# Side-chain edits in a minibinder against an actinomycete winged helix protein

The target is a winged helix DNA-binding domain-containing protein from Actinomycetes, possibly a single domain of it. The binder is a 66-residue minibinder with three helices.

Target sequence: MARRMLCGMRHLKDDELVPALSAELGEELRAAAYARVDTVLGPARMLSPLGNYLIARPAARAAAHRITERTDVPLDAAMILGVTADALHVWRADPMLNRVGEHVGQVALDRITDLTVTPGRSWQQVTIVLVGGEKIEIEGRGAAHLLAAAYRESRAG

Starting binder: MSEKLFDDLVDSFANMYLDLYPGADEDAVRAAVKEVIEEHGVDKPADDMTMGELFQVLDWIHAKLN

Predicted structure:
Amino acid sequence: MARRMLCGMRHLKDDELVPALSAELGEELRAAAYARVDTVLGPARMLSPLGNYLIARPAARAAAHRITERTDVPLDAAMILGVTADALHVWRADPMLNRVGEHVGQVALDRITDLTVTPGRSWQQVTIVLVGGEKIEIEGRGAAHLLAAAYRESRAG
Amino acid sequence: MSEKLFDDLVDSFANMYLDLYPGADEDAVRAAVKEVIEEHGVDKPADDMTMGELFQVLDWIHAKLN
């Protein structure tokens, strides 16, 4: 039962993520960004904001569940991704409302062979390639481009 | 309305709108948000709004852009 996990979510702007979540972890995040699994943009454009919100979220949740089952990487439909010296961390989040919830889990960076971010205006394509060749394609915003740089820095050390 | 509240509202609603419509032009979205805040007298933080109030503001923004 996950109904109450959004209670007590913190309001964090994009530039507040690294300092706040580093303090929570007790470990330095080299980068952090709001991220999401988004499966539909075209049809959603024709919907009212509320209609968009109500329809797109269940689809994104189903997609995130399928990715998690396929890869064993603990994603959520809407999340924060953060990179430390040795791991990619995931928090539940609501990017629309700038709210961050509980830490969901992590994956060691040595399970990741590549992390790239294609620059974009608002939402940026984030591609994570796992050992074994499996790919995860999701979106990030704000400082998401720094996730790739942080990944490379962490893997170089 | 304070300058900080206005800037915070613009940032909040632009981010919310772009989350729902990621293909929208950010500069156009920000301009529309500013107009909506001024025209409809939005004068409290987004955190203090109900979901109904948030989506009413988003509806006004969407109407300006479409």

The site on the target includes the largely nonpolar helical residues Pro49, Leu50, Tyr53, Pro95, Met96 and Leu97. Strands contribute Tyr34, Arg36 and Trp123, and loops add His11, Lys13, Arg121 and Arg141.

All structures and outcomes here come from computed predictions of the interface, not from measurements. Each variant is made from, and compared with, the best design so far, called the template.

1. D47K is predicted to be neutral. In a binder loop, Asp47 packs against target His11 and forms a salt bridge with Arg99. Lysine keeps the packing and has a backbone hydrogen bond to Arg99 instead, suggesting that the salt bridge contributes little. The template is unchanged.

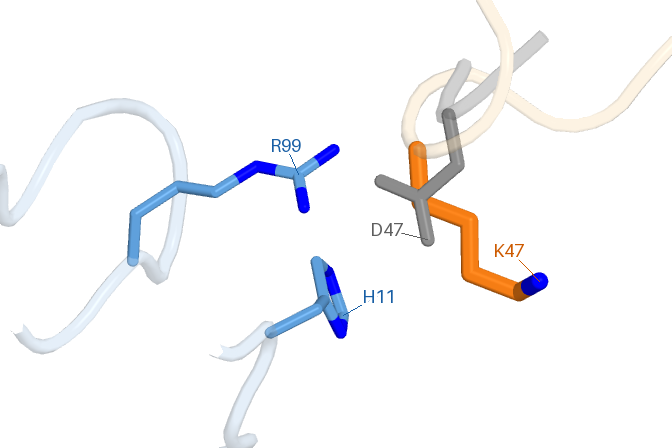
D47K beside target His11 and Arg99, with the old side chain in gray, the new one in orange and target residues in blue. The close-ups each come from a single predicted structure, whose polar contacts are dashed; the discussion ignores those that don't recur across predictions.

2. L58D is predicted to bind far worse and is dropped. Leu58, in binder helix 3, rests on target Pro49, whereas the aspartate variant cannot be placed reliably. Burying a charge against this nonpolar surface is the likely cost.

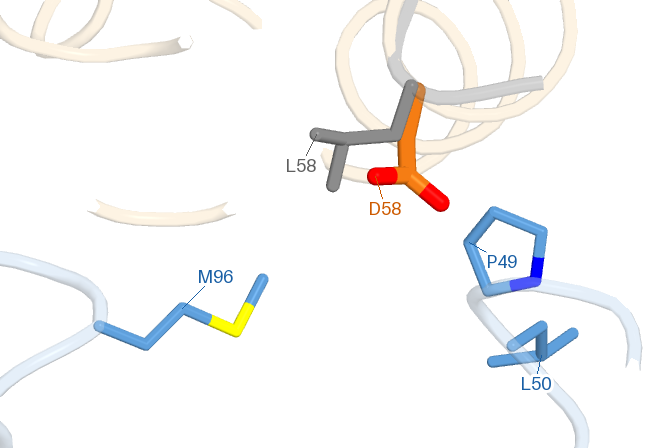
L58D with target Pro49, Leu50 and Met96.

3. With D47Q, predicted affinity is about the same, and the template stands. Glutamine gives up the salt bridge to target Arg99 but packs on and hydrogen bonds to His11. Elsewhere, binder Glu26 and Asp27 pair with target Arg121, while binder Asp19 loses contacts. Position 47 appears indifferent to charge.

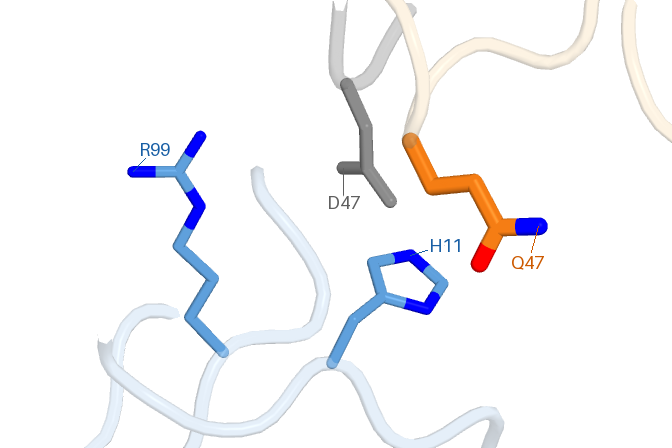
D47Q with target His11 and Arg99.

4. S12A, N15H, D19W and L54K together are predicted to bind far better, and this variant becomes the template. In helix 1, tryptophan sacrifices the salt bridge from Asp19 to target Arg36 but packs against Arg36, Pro95, Met96 and Trp123. His15 lies against target Ser122 and Arg141 and makes a backbone hydrogen bond to Trp123, where asparagine hardly reached the target. Position 12 has no steady contact, and position 54 remains marginal. Broader packing by the two rings is a plausible explanation, although no edit is isolated.

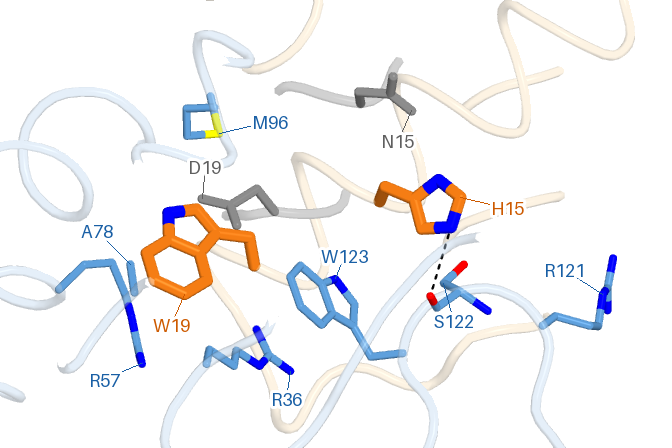
D19W and N15H with target Arg36, Met96, Ser122 and Trp123.

5. The variant with E26L, F55Y and L58I is far less likely to bind, by the model, and is discarded. In the template, Glu26 of helix 2 hydrogen bonds to target Ser122, Phe55 covers Pro49, Leu50, Tyr53 and Met96, and Leu58 meets Pro49. No dependable complex emerges. Lost hydrogen bonds, a buried hydroxyl or altered branching could each be responsible.

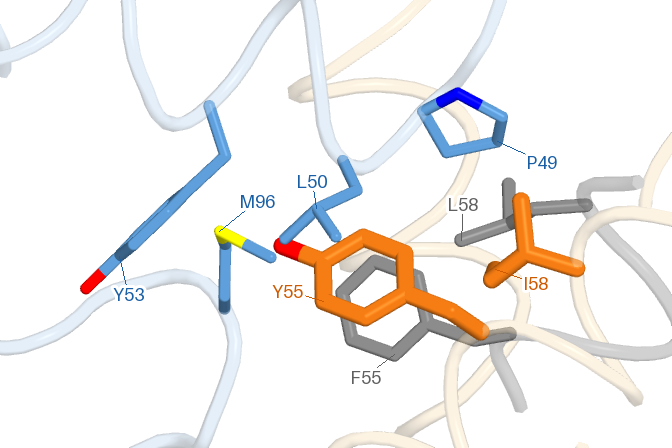
F55Y and L58I with target Pro49, Leu50, Tyr53 and Met96.

6. L20A, Y21F, R30K and M51T are jointly predicted to be strongly deleterious and are not kept. The variant has no credible placement. Binder Leu20 and Met51 both pack on target Tyr53, so shrinking them probably leaves gaps. Phenylalanine also lacks the hydroxyl with which Tyr21 can bond to the target backbone at Leu47 and Ser48. R30K, near target Ser122, preserves charge, but the individual effects cannot be separated.

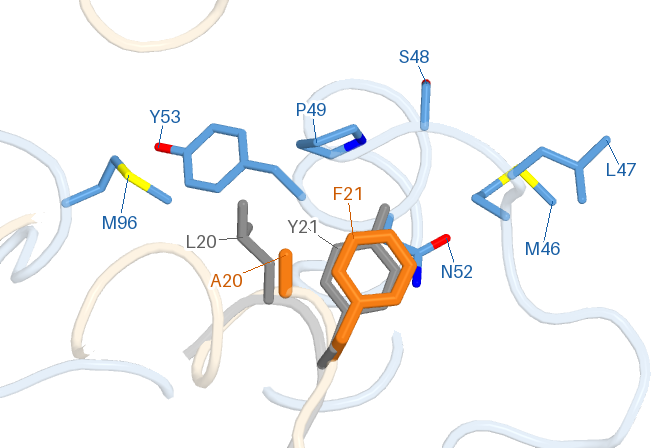
Y21F and L20A with target Leu47, Ser48, Pro49 and Tyr53.

7. Predicted affinity is lower with Y21L, so tyrosine stays in this binder loop. Leucine still touches target Arg45 and Pro49 but loses Ala44, Asn52 and the hydrogen bonds to the backbone of Leu47 and Ser48. Binder His62 also releases target Arg45. The position seems to need tyrosine's reach and polar tip.

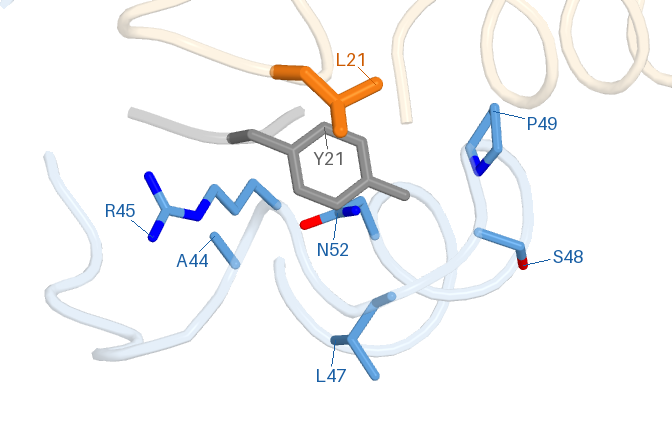
Y21L with target Ala44, Arg45, Leu47, Ser48, Pro49 and Asn52.

8. K54M is predicted to bind worse, and lysine is retained. Lys54, in helix 3, only grazes target Met96 and Leu97. Methionine packs on Leu97, and binder Leu18 gains a backbone hydrogen bond to target Trp123. These contacts do not account for the decline.

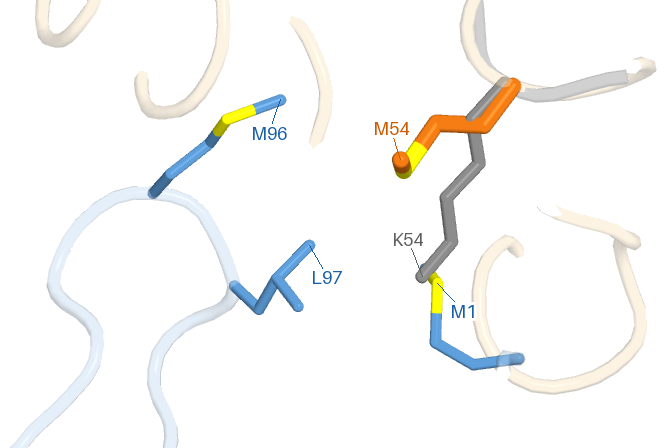
K54M with target Met96 and Leu97.

9. Combining W19F, Y21L, E26Q and D59I makes predicted affinity far lower, and the template is kept. The binder's placement becomes uncertain. Y21L is already unfavorable alone, and phenylalanine offers less surface than Trp19 to target Arg36, Pro95 and Trp123, which may compound the loss. Binder Glu26 had bonded to target Ser122, while Asp59 only brushed Pro49.

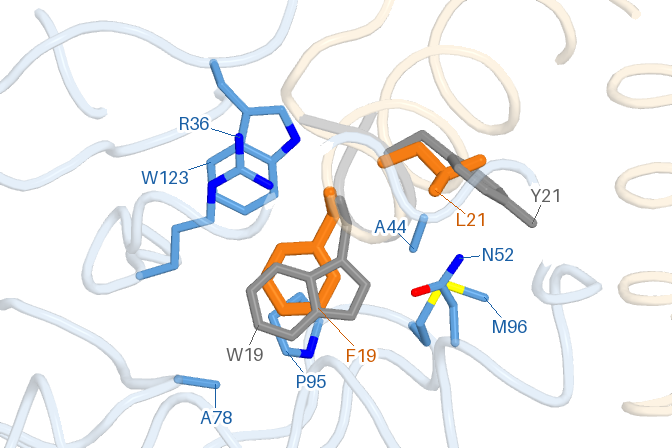
W19F and Y21L with target Arg36, Asn52, Pro95 and Trp123.

10. P22L, F55K and H62S are predicted to be neutral as a set and are not carried forward. Lys55 retains only target Leu50 from the broad footprint of phenylalanine, Ser62 loses Arg45 and Pro49, and loop position 22 stays peripheral. The binder shifts, bringing its Asp11 onto target Lys13 and its His15 onto target His11. These helix 1 contacts may offset the losses in helix 3.

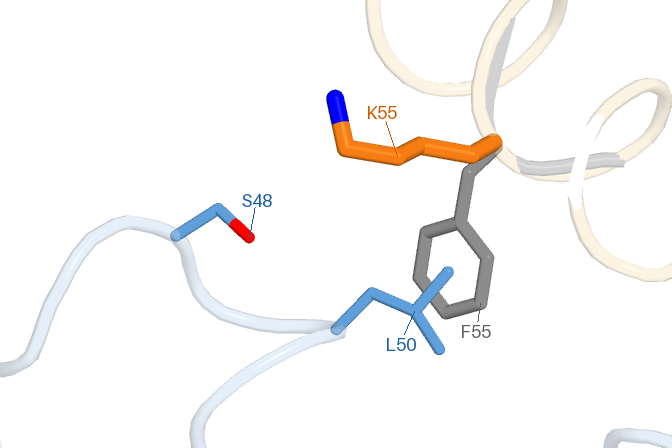
F55K with target Ser48 and Leu50.

11. H62Y leaves predicted affinity essentially unchanged, so histidine remains. Tyrosine, near the end of helix 3, keeps the packing on target Pro49 but loses both the packing and the hydrogen bond at Arg45. Those interactions appear dispensable.

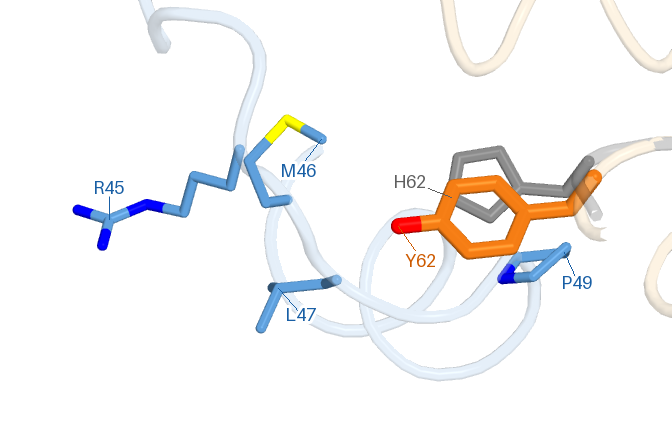
H62Y with target Arg45 and Pro49.

12. H15L is predicted to be beneficial and gives the new template. As the binder shifts, position 15 leaves target Ser122 and Trp123, keeps Arg141, and packs against His11, Tyr34 and Pro95. Binder Asp8 and Asp11 engage target Lys13, and Ala12 meets His11, although Trp19 and His62 lose some contacts. Leucine's fit against the target rings probably helps seat helix 1.

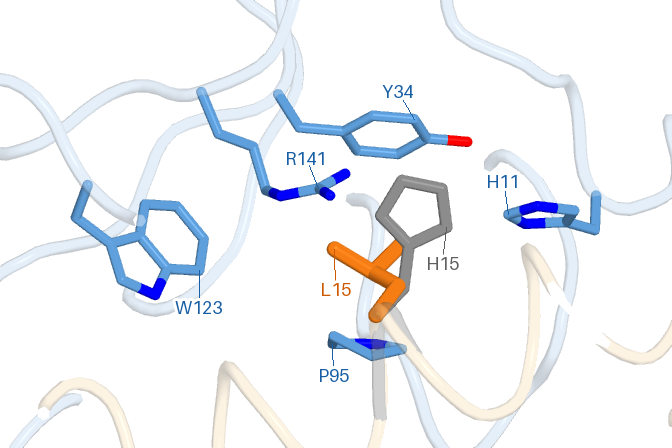
H15L with target His11, Tyr34, Pro95, Trp123 and Arg141.

13. L15K is less likely to bind, by the model, and is set aside. Lysine loses target His11, Tyr34 and Pro95, touching only the like-charged Arg141. Binder Asp11 also leaves target Lys13, and binder Lys54 loses a hydrogen bond to Asn98. A flexible cation seems poorly suited to this ring-lined surface.

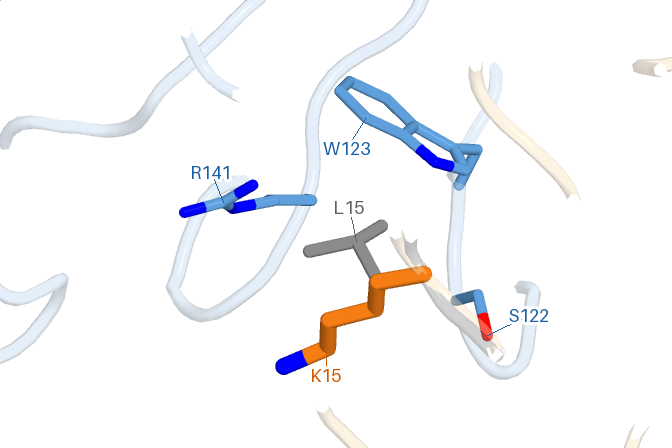
L15K with target Ser122, Trp123 and Arg141.

14. A variant carrying W19M, L20E, P22V and L58F is predicted to bind far worse and is not adopted. No reliable binding position is found. The edits remove the indole lying on target Arg36, Arg57, Ala78 and Pro95, introduce a charge beside Pro49 and Tyr53, replace a proline touching Arg36, and add bulk against Pro49 and Met96. Any of these could disrupt the fit.

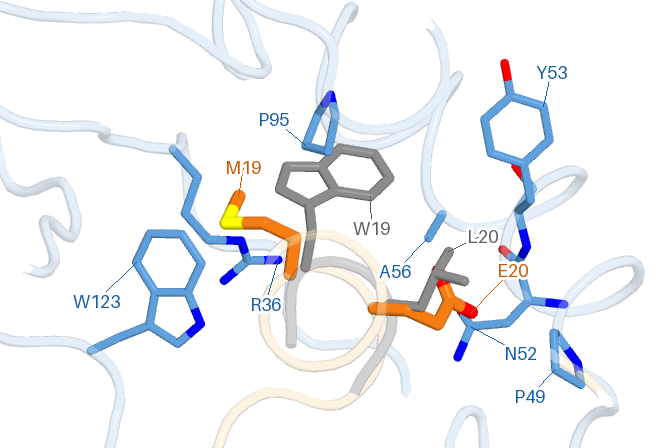
W19M and L20E with target Arg36, Pro49, Tyr53 and Pro95.

15. With L15H, V33I and D47E, predicted affinity is higher, and all three enter the template. His15 keeps leucine's contacts with target His11, Tyr34 and Pro95, though not Arg141. Binder Trp19 regains its backbone hydrogen bond to target Arg36 and adds Ala56. Ile33, in helix 2, has no steady target contact, and Glu47 is peripheral. Because leucine outperformed histidine as a single edit, the gain may depend on the accompanying changes.

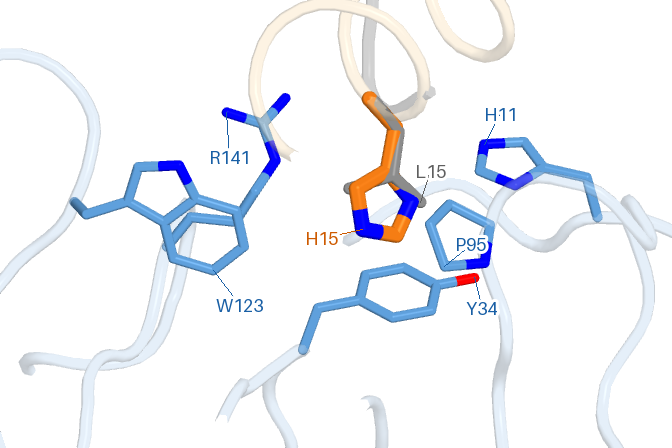
L15H with target His11, Tyr34 and Pro95.

16. L20F is predicted to be deleterious, and leucine is kept. Leu20, at the end of helix 1, packs on target Pro49, Asn52 and Tyr53, with a backbone hydrogen bond to Asn52. Phenylalanine reaches Met96 but loses Pro49 and that bond, suggesting that the ring is too bulky to sit as leucine does.

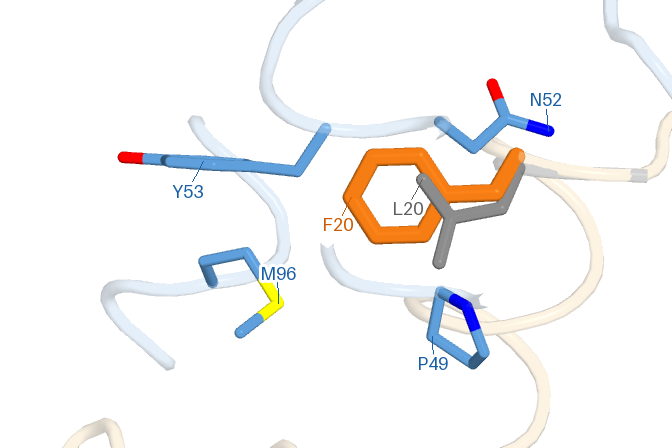
L20F with target Pro49, Asn52, Tyr53 and Met96.

17. P22I, A24H and H62M together are predicted to bind far worse, leaving the template in place. In the binder loop, position 22 moves from target Arg36 to Leu41, and position 24 loses its backbone hydrogen bond to Ser122. Met62 trades target Arg45 for Ser48 while keeping Pro49. The binder shifts, its Asp8 losing target Lys13 and its His15 losing Tyr34 and Pro95. Since H62Y is tolerated, the loop edits are plausible but unproven causes.

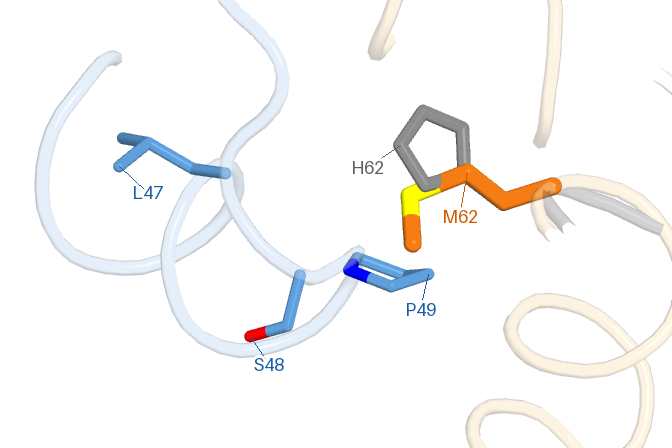
H62M with target Leu47, Ser48 and Pro49.

18. D7E, H15S, E26M and L58R make the binder far less likely to bind, by the model, and are dropped. The complex cannot be modelled with confidence. Serine is probably too small to span target His11, Tyr34 and Pro95, methionine cannot keep the salt bridge from Glu26 to Arg141, and arginine brings charge to Pro49 and Met96. Binder Asp7 had little contact. No single cause is established.

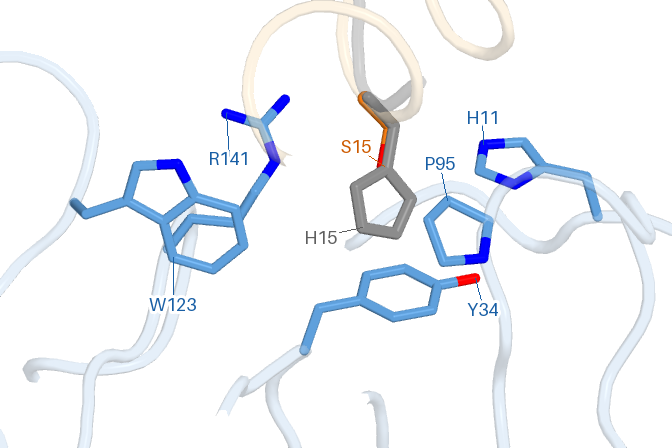
H15S with target His11, Tyr34, Pro95 and Arg141.

The best design is variant 15, which differs from the start by S12A, N15H, D19W, V33I, D47E and L54K. It is predicted to bind far better than the starting binder, with a confidently modelled interface.

Final binder: MSEKLFDDLVDAFAHMYLWLYPGADEDAVRAAIKEVIEEHGVDKPAEDMTMGEKFQVLDWIHAKLN

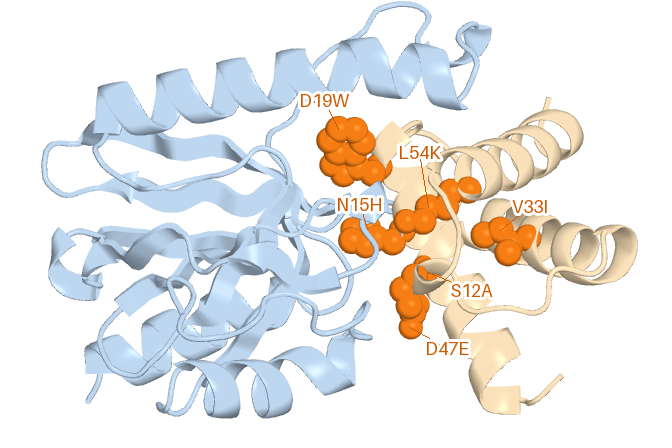
The final complex, with the target in pale blue, the binder in pale orange and side chains that differ from the start as orange spheres.

The predictions favor an interface carried by the end of binder helix 1 and the following loop. Leucine or histidine at position 15 suits target His11, Tyr34 and Pro95. Trp19, though never tested alone, packs broadly across target Arg36, Arg57, Pro95 and Trp123. Leu20 fits against target Pro49 and Tyr53, and Tyr21 bonds to the target backbone at Leu47 and Ser48. In helix 3, Met51, Phe55 and Leu58 cover the nonpolar patch around target Pro49, Tyr53 and Met96, and lysine is preferred to methionine at 54. Binder Asp8, Asp11 and Glu26 complement target Lys13 and Arg141, while positions 47 and 62 tolerate the single substitutions tried. The predictions disfavor lysine at 15, phenylalanine at 20, leucine at 21 and, most strongly among single edits, aspartate at 58.